The target is a cupin type-2 domain-containing protein from Alphaproteobacteria.

Target sequence: MLKPVRRLIAAHNAEGQSYIQEDRDAPNVTNTGGIDGYPWTELWAVDSVPADNSGNFDAADRPIKLQPPERGNVFRIVDIPPDTLRFGDNVDQSPDTSAVAGDDAYAAGAGSRHPGFHKTRSVDYAIILDGEIVAMMDVGETVMRAGDVLIQRGTNHAWSNRTDKACRIAFVLIDAEEL

Starting antibody Fv, numbered sequentially along each chain: VH: EVQLQQSGPELVKPGASVKMSCKASGYTFTRFAMHWVKQKPGQGLEWIGYIDALTGITKYNEKFKGKATLTSDKSSSTAYMELSSLTSEDSAVYYCARGFLFIYWGQGTLVTVSA VL: DIVMTQSPATLSVTPGDRVSLSCRASQSISSSLHWYRQKSHESPRLLIKYASRLDSGIPSRFSGSGSGSDFTLSINSVEPEDVGVYYCQNSYSDPFTFGSGTKLEIK

Folding the sequences together gives this model.
């Protein structure tokens, strides 16, 4: 199991000077589908572009949702467990990402080559931080390892972890126009 | 325990159609596609296509377009395949298999096309 | 379509023999290659997934190797219950084609 994500937030004090407002294990962690090894760490969210940097609140303290805010973005880290753990034969314990993503995100590809196929109306930056995973597209697939980057342009895809270890991926999802 | 129970054997005449079923239990039906596979006597396995149990979207091997029609019923957790315009080349065992690594297979439905 | 070529077509062995079955894809399929065994009058049984990972309950005498386009299933010490036809299958892109099979027989 990977160590908790350390989150630092830089902000302004009453005098308008920069300071480190938070330095801690990231607090907004959810294990989707009840699996202990599948944490989603919500790091930040932006509800508008240009962003509103006013206020003194944790923008990631909100109900988890796969899609970014309308006209905004979301930043998260997900530890994707092995496929054998994620899609085990016990239905009650398998992850059900439809609860966070809605059935529409999974309508395009569920069950053809991998049950995790989905798309969102967003451009996604995916950065592999630790481990190995297979990025699957409608056509083709490739292995990605720490340091590799994938840009998803509203594309149908699945993440297949064919190893026995979790893969840690940083995601930024930016709301995009429908194609 | 995951089970796929297929309908019984069919003896049919050339030119007719046949519809067979595959009833799923032990898992959430809409989470996995249902695939269909043909095996002629003494021969290998041939992938026919799948149906997405959530959306009803189908995909077919080009060889079976116009021959096979895949449907499903969420409320009964049952997938169906209809074969049309039957010929002796359609005589085979037809399997259903739950998608994403064909771990679970039905027992097969034997179709015999005889004049 | 991705063509899966298996060799040999038939393999006759004595119990205890070490055997290897070959599967070649007509293009790279990464590790999206799976192996099944079909015993007489039974449905196929998944043995090996993603080229090298044994399915649950499969004896450790079975192993798989390869990636890209060349794959091998090995049985370290064949037992009588291993008789049947072995198929490889591509799951890289549709159609999800099978090889023609290797029949394993006991002499």
């Amino acid at each position: 199991m990977l160590k908790p994500v350390r989150r630092l937030i830089a902000a302004h004090n009453a005098e308008g000077q920069s300071y480190i407002q938070e330095d801690r294990d990231a607090p907004n962690v959810t294990n989707t589908g009840g699996i202990d090894g599948y944490p989603w760490t919500e790091l930040w969210a932006v509800d508008s572009v240009p962003a509103d940097n006013s206020g003194n609140f944790d923008a990631a303290d909100r109900p988890i949702k796969l899609q970014p805010p309308e006209r905004g973005n979301v930043f998260r880290i997900v530890d994707i467990p092995p496929d054998t753990l994620r899609f085990g034969d016990n239905v009650d314990q398998s992850p059900d990402t439809s609860a966070v993503a809605g059935d529409d995100a999974y309508a395009a590809g569920a069950g053809s080559r991998h049950p995790g196929f989905h798309k969102t109306r967003s451009v996604d930056y995916a950065i592999i931080l630790d481990g190995e995973i297979v990025a699957m597209m409608d056509v083709g697939e490739t292995v990605m390892r720490a340091g590799d980057v994938l840009i998803q342009r509203g594309t149908n895809h699945a993440w297949s972890n064919r190893t026995d270890k979790a893969c840690r991926i940083a995601f930024v999802l930016i709301d995009a126009e429908e194609l | 325990e995951v089970q796929l129970q297929q309908s019984g054997p069919e003896l049919v005449k050339p030119g007719a159609s046949v519809k067979m079923s595959c009833k799923a239990s032990g898992y959430t039906f809409t989470r996995f596609a249902m695939h269909w596979v043909k095996q002629k006597p003494g021969q290998g396995l041939e992938w026919i296509g799948y149906i997405d149990a959530l959306t009803g979207i189908t995909k077919y091997n080009e060889k079976f377009k116009g021959k096979a029609t895949l449907t499903s019923d969420k409320s009964s957790s049952t997938a169906y395949m209809e074969l049309s315009s039957l010929t002796s080349e359609d005589s085979a065992v037809y399997y259903c298999a739950r998608g994403f690594l064909f771990i679970y297979w039905g027992q097969g439905t034997l179709v015999t096309v005889s004049a | 379509d991705i063509v899966m070529t298996q060799s040999p077509a038939t393999l006759s062995v004595t119990p205890g023999d070490r055997v290897s079955l070959s599967c070649r894809a007509s293009q790279s399929i990464s590790s999206s290659l799976h192996w099944y065994r079909q015993k007489s009058h039974e449905s196929p049984r998944l043995l090996i997934k993603y080229a090298s990972r044994l399915d649950s309950g499969i004896p450790s005498r079975f192993s798989g190797s390869g990636s890209g386009s060349d794959f091998t299933l090995s049985i370290n010490s064949v037992e009588p219950e291993d008789v049947g036809v072995y198929y490889c299958q591509n799951s890289y892109s549709d159609p999800f084609t099978f090889g023609s099979g290797t029949k394993l027989e006991i002499k």

None of these binders has been made or tested, so every structure and binding effect is a prediction.

Trial 1 is heavy-chain Phe102Tyr, in CDR-H3. The variant, modelled in complex with the target, is seemingly a weaker binder. Phe102 has no steady target contact, and with the added hydroxyl the complex cannot be placed reliably. The contacts do not explain the loss, and the starting design remains the parent sequence.

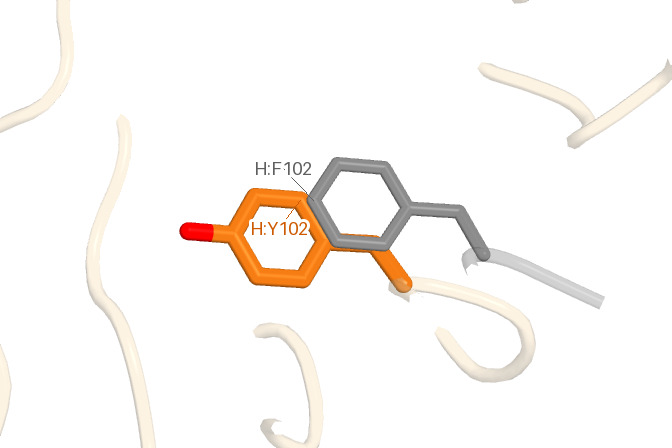
Heavy-chain Phe102Tyr has no target residue near enough to draw; close-ups show old side chains in gray, new ones in orange and target residues in blue. The close-ups each come from a single predicted structure, whose polar contacts are dashed; the text follows the consensus of the predictions, so the two can differ.

Trial 2 pairs light-chain Ser93Gln and Phe96Leu, both in CDR-L3. The predicted outcome is a gain of affinity. Ser93 only grazes target Arg113, while the longer glutamine also brushes Val139. Phe96 lies against target Ser112 and Arg113, and the smaller leucine keeps only Arg113.

The antibody also shifts, forming three hydrogen bonds: heavy-chain His35 to the target Ser112 backbone, light-chain Asp94 to Ser112, and the light-chain Ser91 backbone to target Arg113. Light-chain Ser32 loses its bond to target Arg162. A better fit around the Ser112 loop plausibly explains the gain, though neither replacement can be credited alone. Both enter the parent sequence.

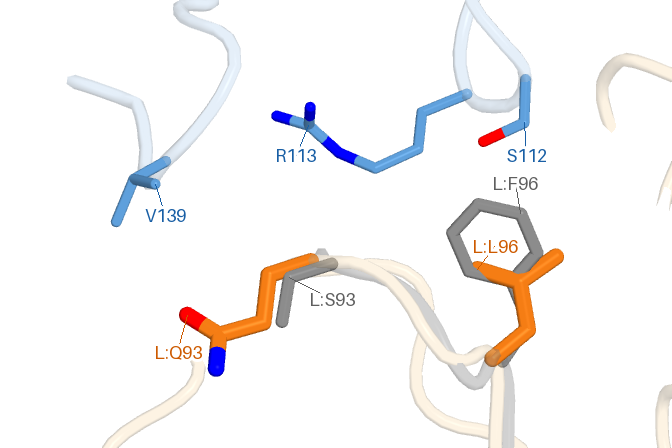
Light-chain Ser93Gln and Phe96Leu are shown with target Ser112, Arg113 and Val139.

Trial 3 makes heavy-chain His35Asn in CDR-H1 and Thr55Pro in CDR-H2. What the pair is predicted to do to binding is weaken it greatly. In the parent sequence, His35 rests against target Ser112 and hydrogen-bonds to its backbone, while Thr55 touches Ala107 in a target helix. The variant has no dependable pose. Asparagine may be too short to keep the bond, or proline may distort the binder loop. Neither is kept.

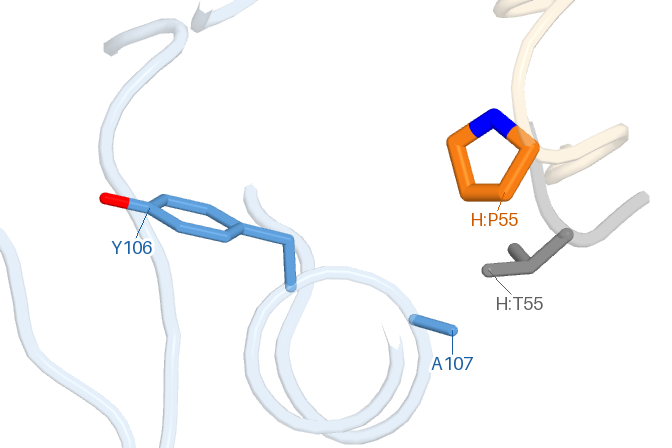
Heavy-chain Thr55Pro is shown with target Tyr106 and Ala107.

Trial 4 combines heavy-chain Thr55Ile and Phe100Glu with light-chain Leu96Tyr. The modelled variant is seemingly a far weaker binder. Phe100, in CDR-H3, normally nestles against target Asp83, Phe87, His114 and Pro115. Glutamate would trade that ring packing for a negative charge near Asp83. Isoleucine also removes a hydroxyl near target Ala107, and tyrosine adds bulk beside Arg113. With no reliable pose, these possible causes cannot be separated, and the parent sequence stands.

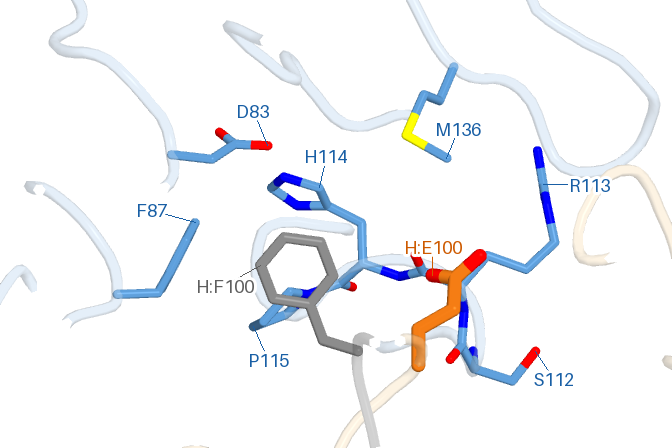
Heavy-chain Phe100Glu, laid onto the parent pose, is shown with target Asp83, Phe87, His114 and Pro115.

Trial 5 is light-chain Tyr50Gln, in CDR-L2. The predicted outcome is a large loss of affinity. Tyr50 lies against target Arg162, and the glutamine variant finds no convincing placement. An aromatic ring offers arginine a broad, electron-rich face that a flexible amide cannot supply. Because this replacement comes alone, it is good evidence that the ring matters, and tyrosine stays.

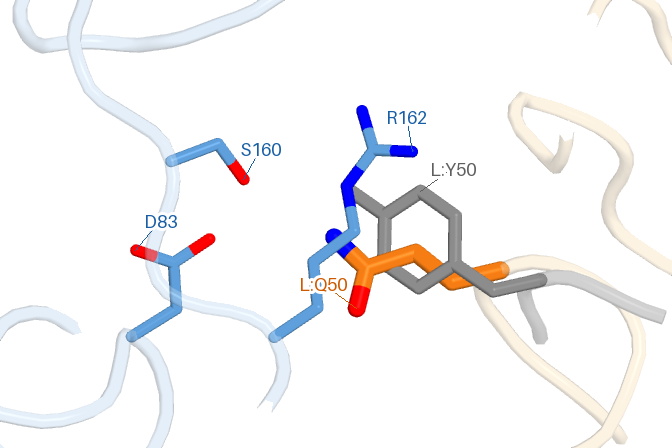
Light-chain Tyr50Gln is shown with target Asp83, Ser160 and Arg162.

Trial 6 joins light-chain Ser32Lys in CDR-L1 with Tyr92Gln in CDR-L3. Their predicted effect on binding is to weaken it sharply. Ser32 hydrogen-bonds to Glu141 on a target strand. Tyr92 covers target Gly140 and Glu141, and its backbone bonds to Arg113. The variant's pose is uncertain. Lysine complements glutamate in charge but may be too long for a space that suits serine, and glutamine gives up the ring's flat surface. Both are dropped.

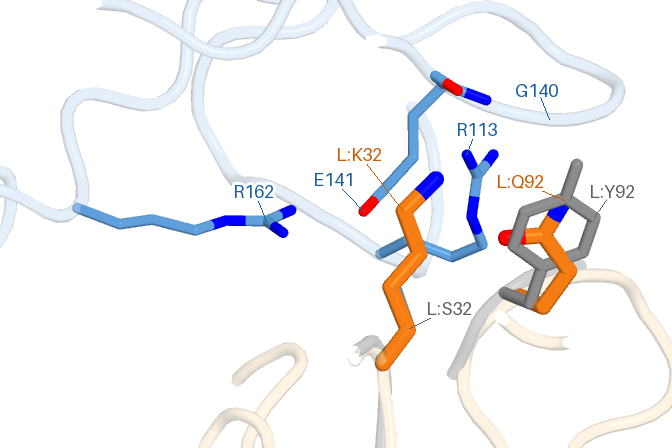
Light-chain Ser32Lys and Tyr92Gln, laid onto the parent pose, are shown with target Arg113, Gly140, Glu141 and Arg162.

Trial 7 is light-chain Arg53Lys, in CDR-L2. Modelled with the target, this variant is seemingly a stronger binder. Arg53 hydrogen-bonds to the backbone of target Arg162 and also presses against that residue. Lysine keeps the bond without the packing. One inference is that the slimmer side chain crowds the positively charged arginine less. Lys53 joins the parent sequence.

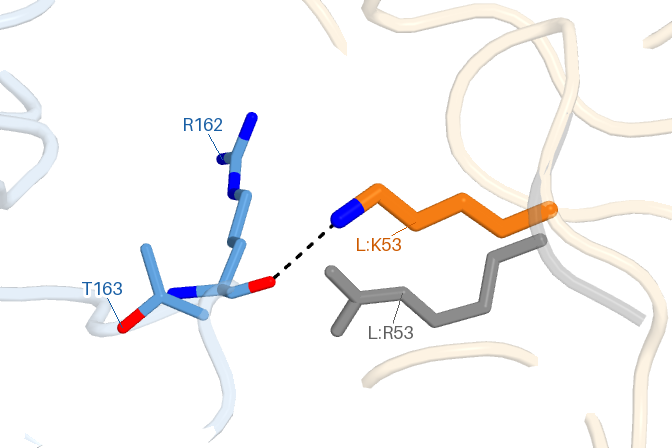
Light-chain Arg53Lys is shown with target Arg162 and Thr163.

Trial 8 makes heavy-chain Leu54Asn and Phe100Trp together with light-chain Tyr92Lys. The predicted outcome is a steep loss of affinity. Leu54 has no steady contact, but the other two residues are closely engaged, and Tyr92 now also has a backbone-to-backbone hydrogen bond with target Gly140. No trustworthy pose emerges. Tryptophan may be too large for the site by target Phe87 and Pro115, and lysine would bring positive charge near Arg113. None is kept.

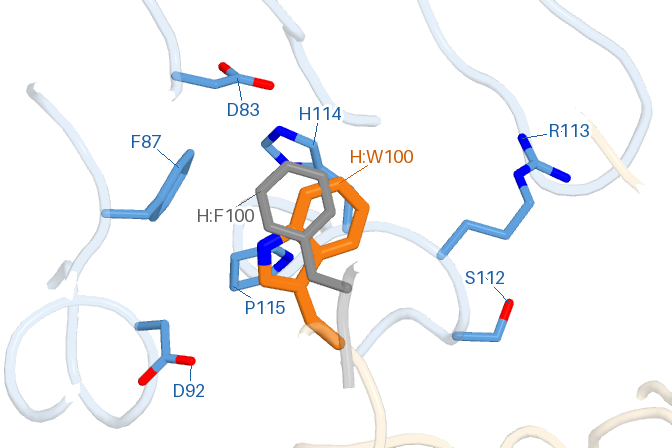
Heavy-chain Phe100Trp is shown with target Asp83, Phe87, His114 and Pro115.

Trial 9 combines heavy-chain Phe100Asn with light-chain Tyr50Leu and Lys53Tyr. What they are expected to do to binding is weaken it severely. The variant cannot be positioned with confidence. It lacks the ring against target Phe87 and Pro115, the ring against Arg162, and the amine that bonds to the Arg162 backbone. Any of these losses could matter, and the parent sequence is unchanged.

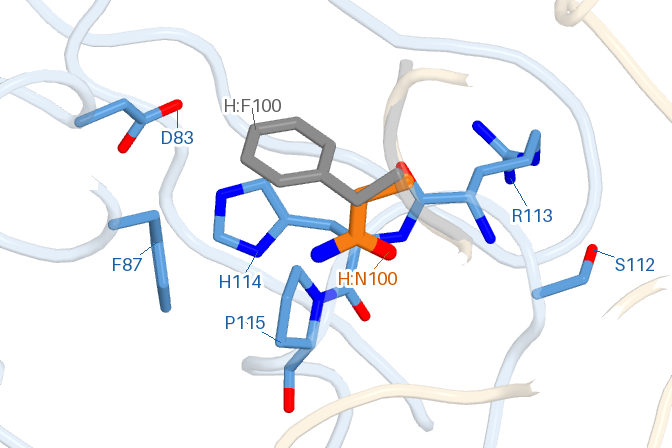
Heavy-chain Phe100Asn, laid onto the parent pose, is shown with target Asp83, Phe87, His114 and Pro115.

Trial 10 pairs heavy-chain Met34Ile, in CDR-H1, with Phe100Pro. The modelled variant is seemingly a much weaker binder, and its pose is unresolved. Met34 makes no steady target contact, so any effect there is probably indirect. Proline lacks the reach of phenylalanine toward target Phe87 and His114 and may also reshape CDR-H3. That makes it the likelier cause, but both replacements are set aside.

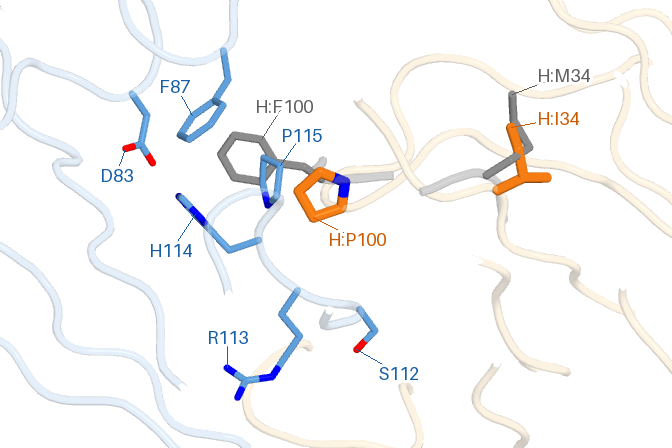
Heavy-chain Met34Ile and Phe100Pro are shown with target Asp83, Phe87, His114 and Pro115.

Trial 11 makes heavy-chain Tyr104Phe, in CDR-H3, and light-chain Tyr92Leu. The predicted outcome is a large loss of affinity. Tyr104 hydrogen-bonds to target Asp89, and phenylalanine has no hydroxyl to offer. Leucine would probably cover target Gly140 and Glu141 less fully than Tyr92 does. No reliable pose is available to check either idea, and both tyrosines stay.

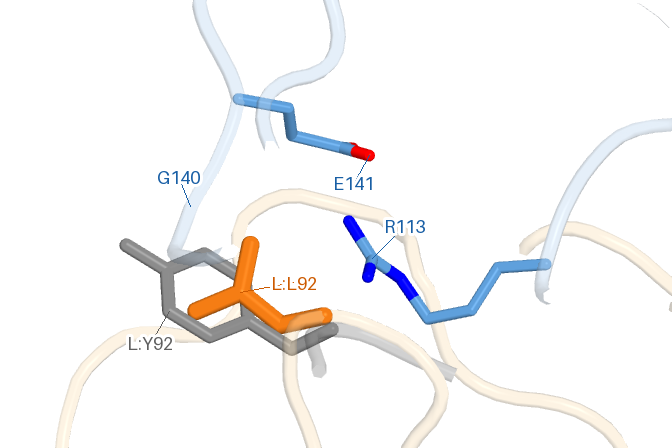
Light-chain Tyr92Leu is shown with target Arg113, Gly140 and Glu141.

Trial 12 brings together heavy-chain Leu54Lys in CDR-H2 with Gly99Phe and Phe102Tyr in CDR-H3. Their predicted effect on binding is to strengthen it. None of the old residues has a steady target contact. Afterwards Lys54 just brushes target Tyr106, Tyr102 grazes Thr84, and Phe99 still has no steady partner.

The clearer changes lie elsewhere in the heavy chain. Arg98 gains a salt bridge with target Asp89, Leu101 settles against Asp83, and Ile57 meets Ala110, while Asp52 and Thr55 lose their contacts with target Ala110 and Ala107. The replacements may therefore act by repositioning their neighbours. All three enter the parent sequence, including Phe102Tyr, which fared worse alone in trial 1. Either its effect depends on context or its partners outweigh it.

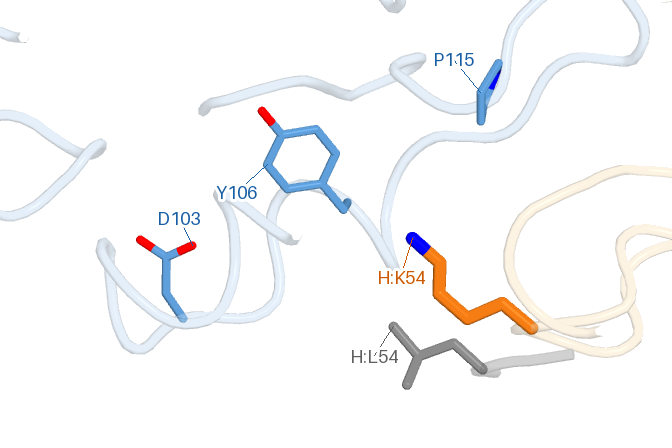
Heavy-chain Leu54Lys is shown with target Asp103, Tyr106 and Pro115.

Trial 13 is heavy-chain Tyr102Asp. The variant, modelled in the complex, is seemingly a far weaker binder. In place of a light touch on target Thr84, aspartate puts a negative charge close to target Asp92, and the pose shifts. Heavy-chain Tyr50 gains a hydrogen bond to the target Gly109 backbone, but the salt bridge from Arg98 is lost, as is the packing of heavy-chain Arg31 on target Pro95 and Ile57 on Ala110. Charge repulsion is a likely cause, and Tyr102 is retained.

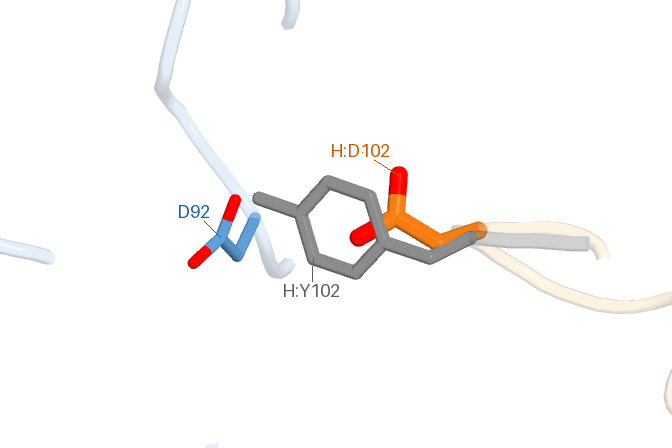
Heavy-chain Tyr102Asp is shown with target Asp92, with the parent binder laid onto the new pose.

Trial 14 combines heavy-chain Gly26Ala, in CDR-H1, with light-chain Tyr50Asn and Tyr92Leu. The predicted outcome is a marked loss of affinity. Ala26, like glycine, only skims target Asp89. Asn50 loses the contact with target Arg162. Leu92 keeps the backbone bond to target Arg113 and the packing on Glu141, but no longer covers Gly140. Light-chain Ser32 also loses its bond to Glu141, and heavy-chain Arg31 and Phe100 come away from target Pro95 and Asp83, respectively. Removing two rings seems to loosen the wider interface, and the replacements are discarded.

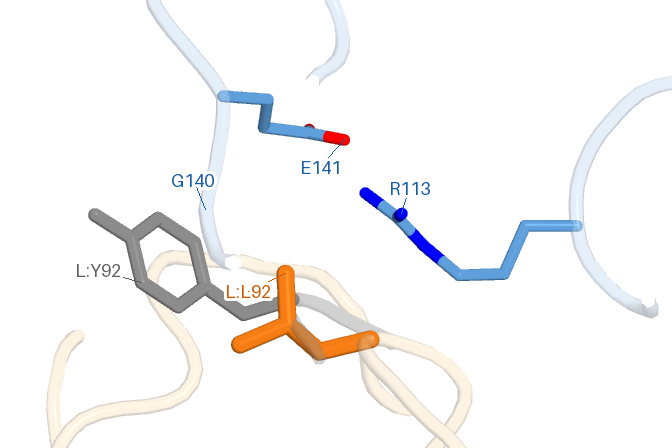
Light-chain Tyr92Leu is shown with target Arg113, Gly140 and Glu141.

The best design is that of trial 12, carrying heavy-chain Leu54Lys, Gly99Phe and Phe102Tyr and light-chain Arg53Lys, Ser93Gln and Phe96Leu. It is predicted to bind far better than the starting design, with moderate confidence in the modelled interface.

Final sequence: VH: EVQLQQSGPELVKPGASVKMSCKASGYTFTRFAMHWVKQKPGQGLEWIGYIDAKTGITKYNEKFKGKATLTSDKSSSTAYMELSSLTSEDSAVYYCARFFLYIYWGQGTLVTVSA VL: DIVMTQSPATLSVTPGDRVSLSCRASQSISSSLHWYRQKSHESPRLLIKYASKLDSGIPSRFSGSGSGSDFTLSINSVEPEDVGVYYCQNSYQDPLTFGSGTKLEIK

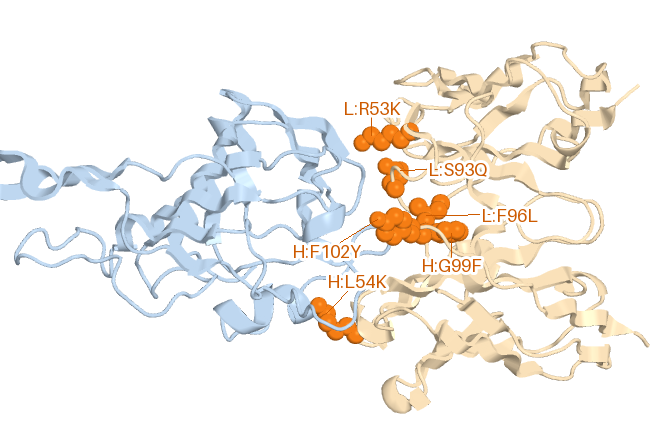
The whole final complex shows the target in pale blue, the binder in pale orange and the side chains that differ from the start as orange spheres.

Against this target, the predictions favor three aromatic anchors: heavy-chain Phe100 against target Phe87, His114 and Pro115, light-chain Tyr50 against Arg162, and light-chain Tyr92 over Gly140 and Glu141. Every variant that replaces one fares much worse, although only Tyr50 is changed in isolation.

Around these anchors, the predictions favor well-placed polar partners. Heavy-chain His35 and light-chain Asp94 bond to target Ser112, heavy-chain Arg98 pairs with Asp89, and the small light-chain Ser32 bonds to Glu141. Lysine is preferred to arginine at light-chain 53, beside target Arg162, and light-chain Gln93 and Leu96 together suit Val139 and Arg113. The changes to avoid are removing or enlarging the anchoring rings and putting negative charge at heavy-chain 102, near target Asp92.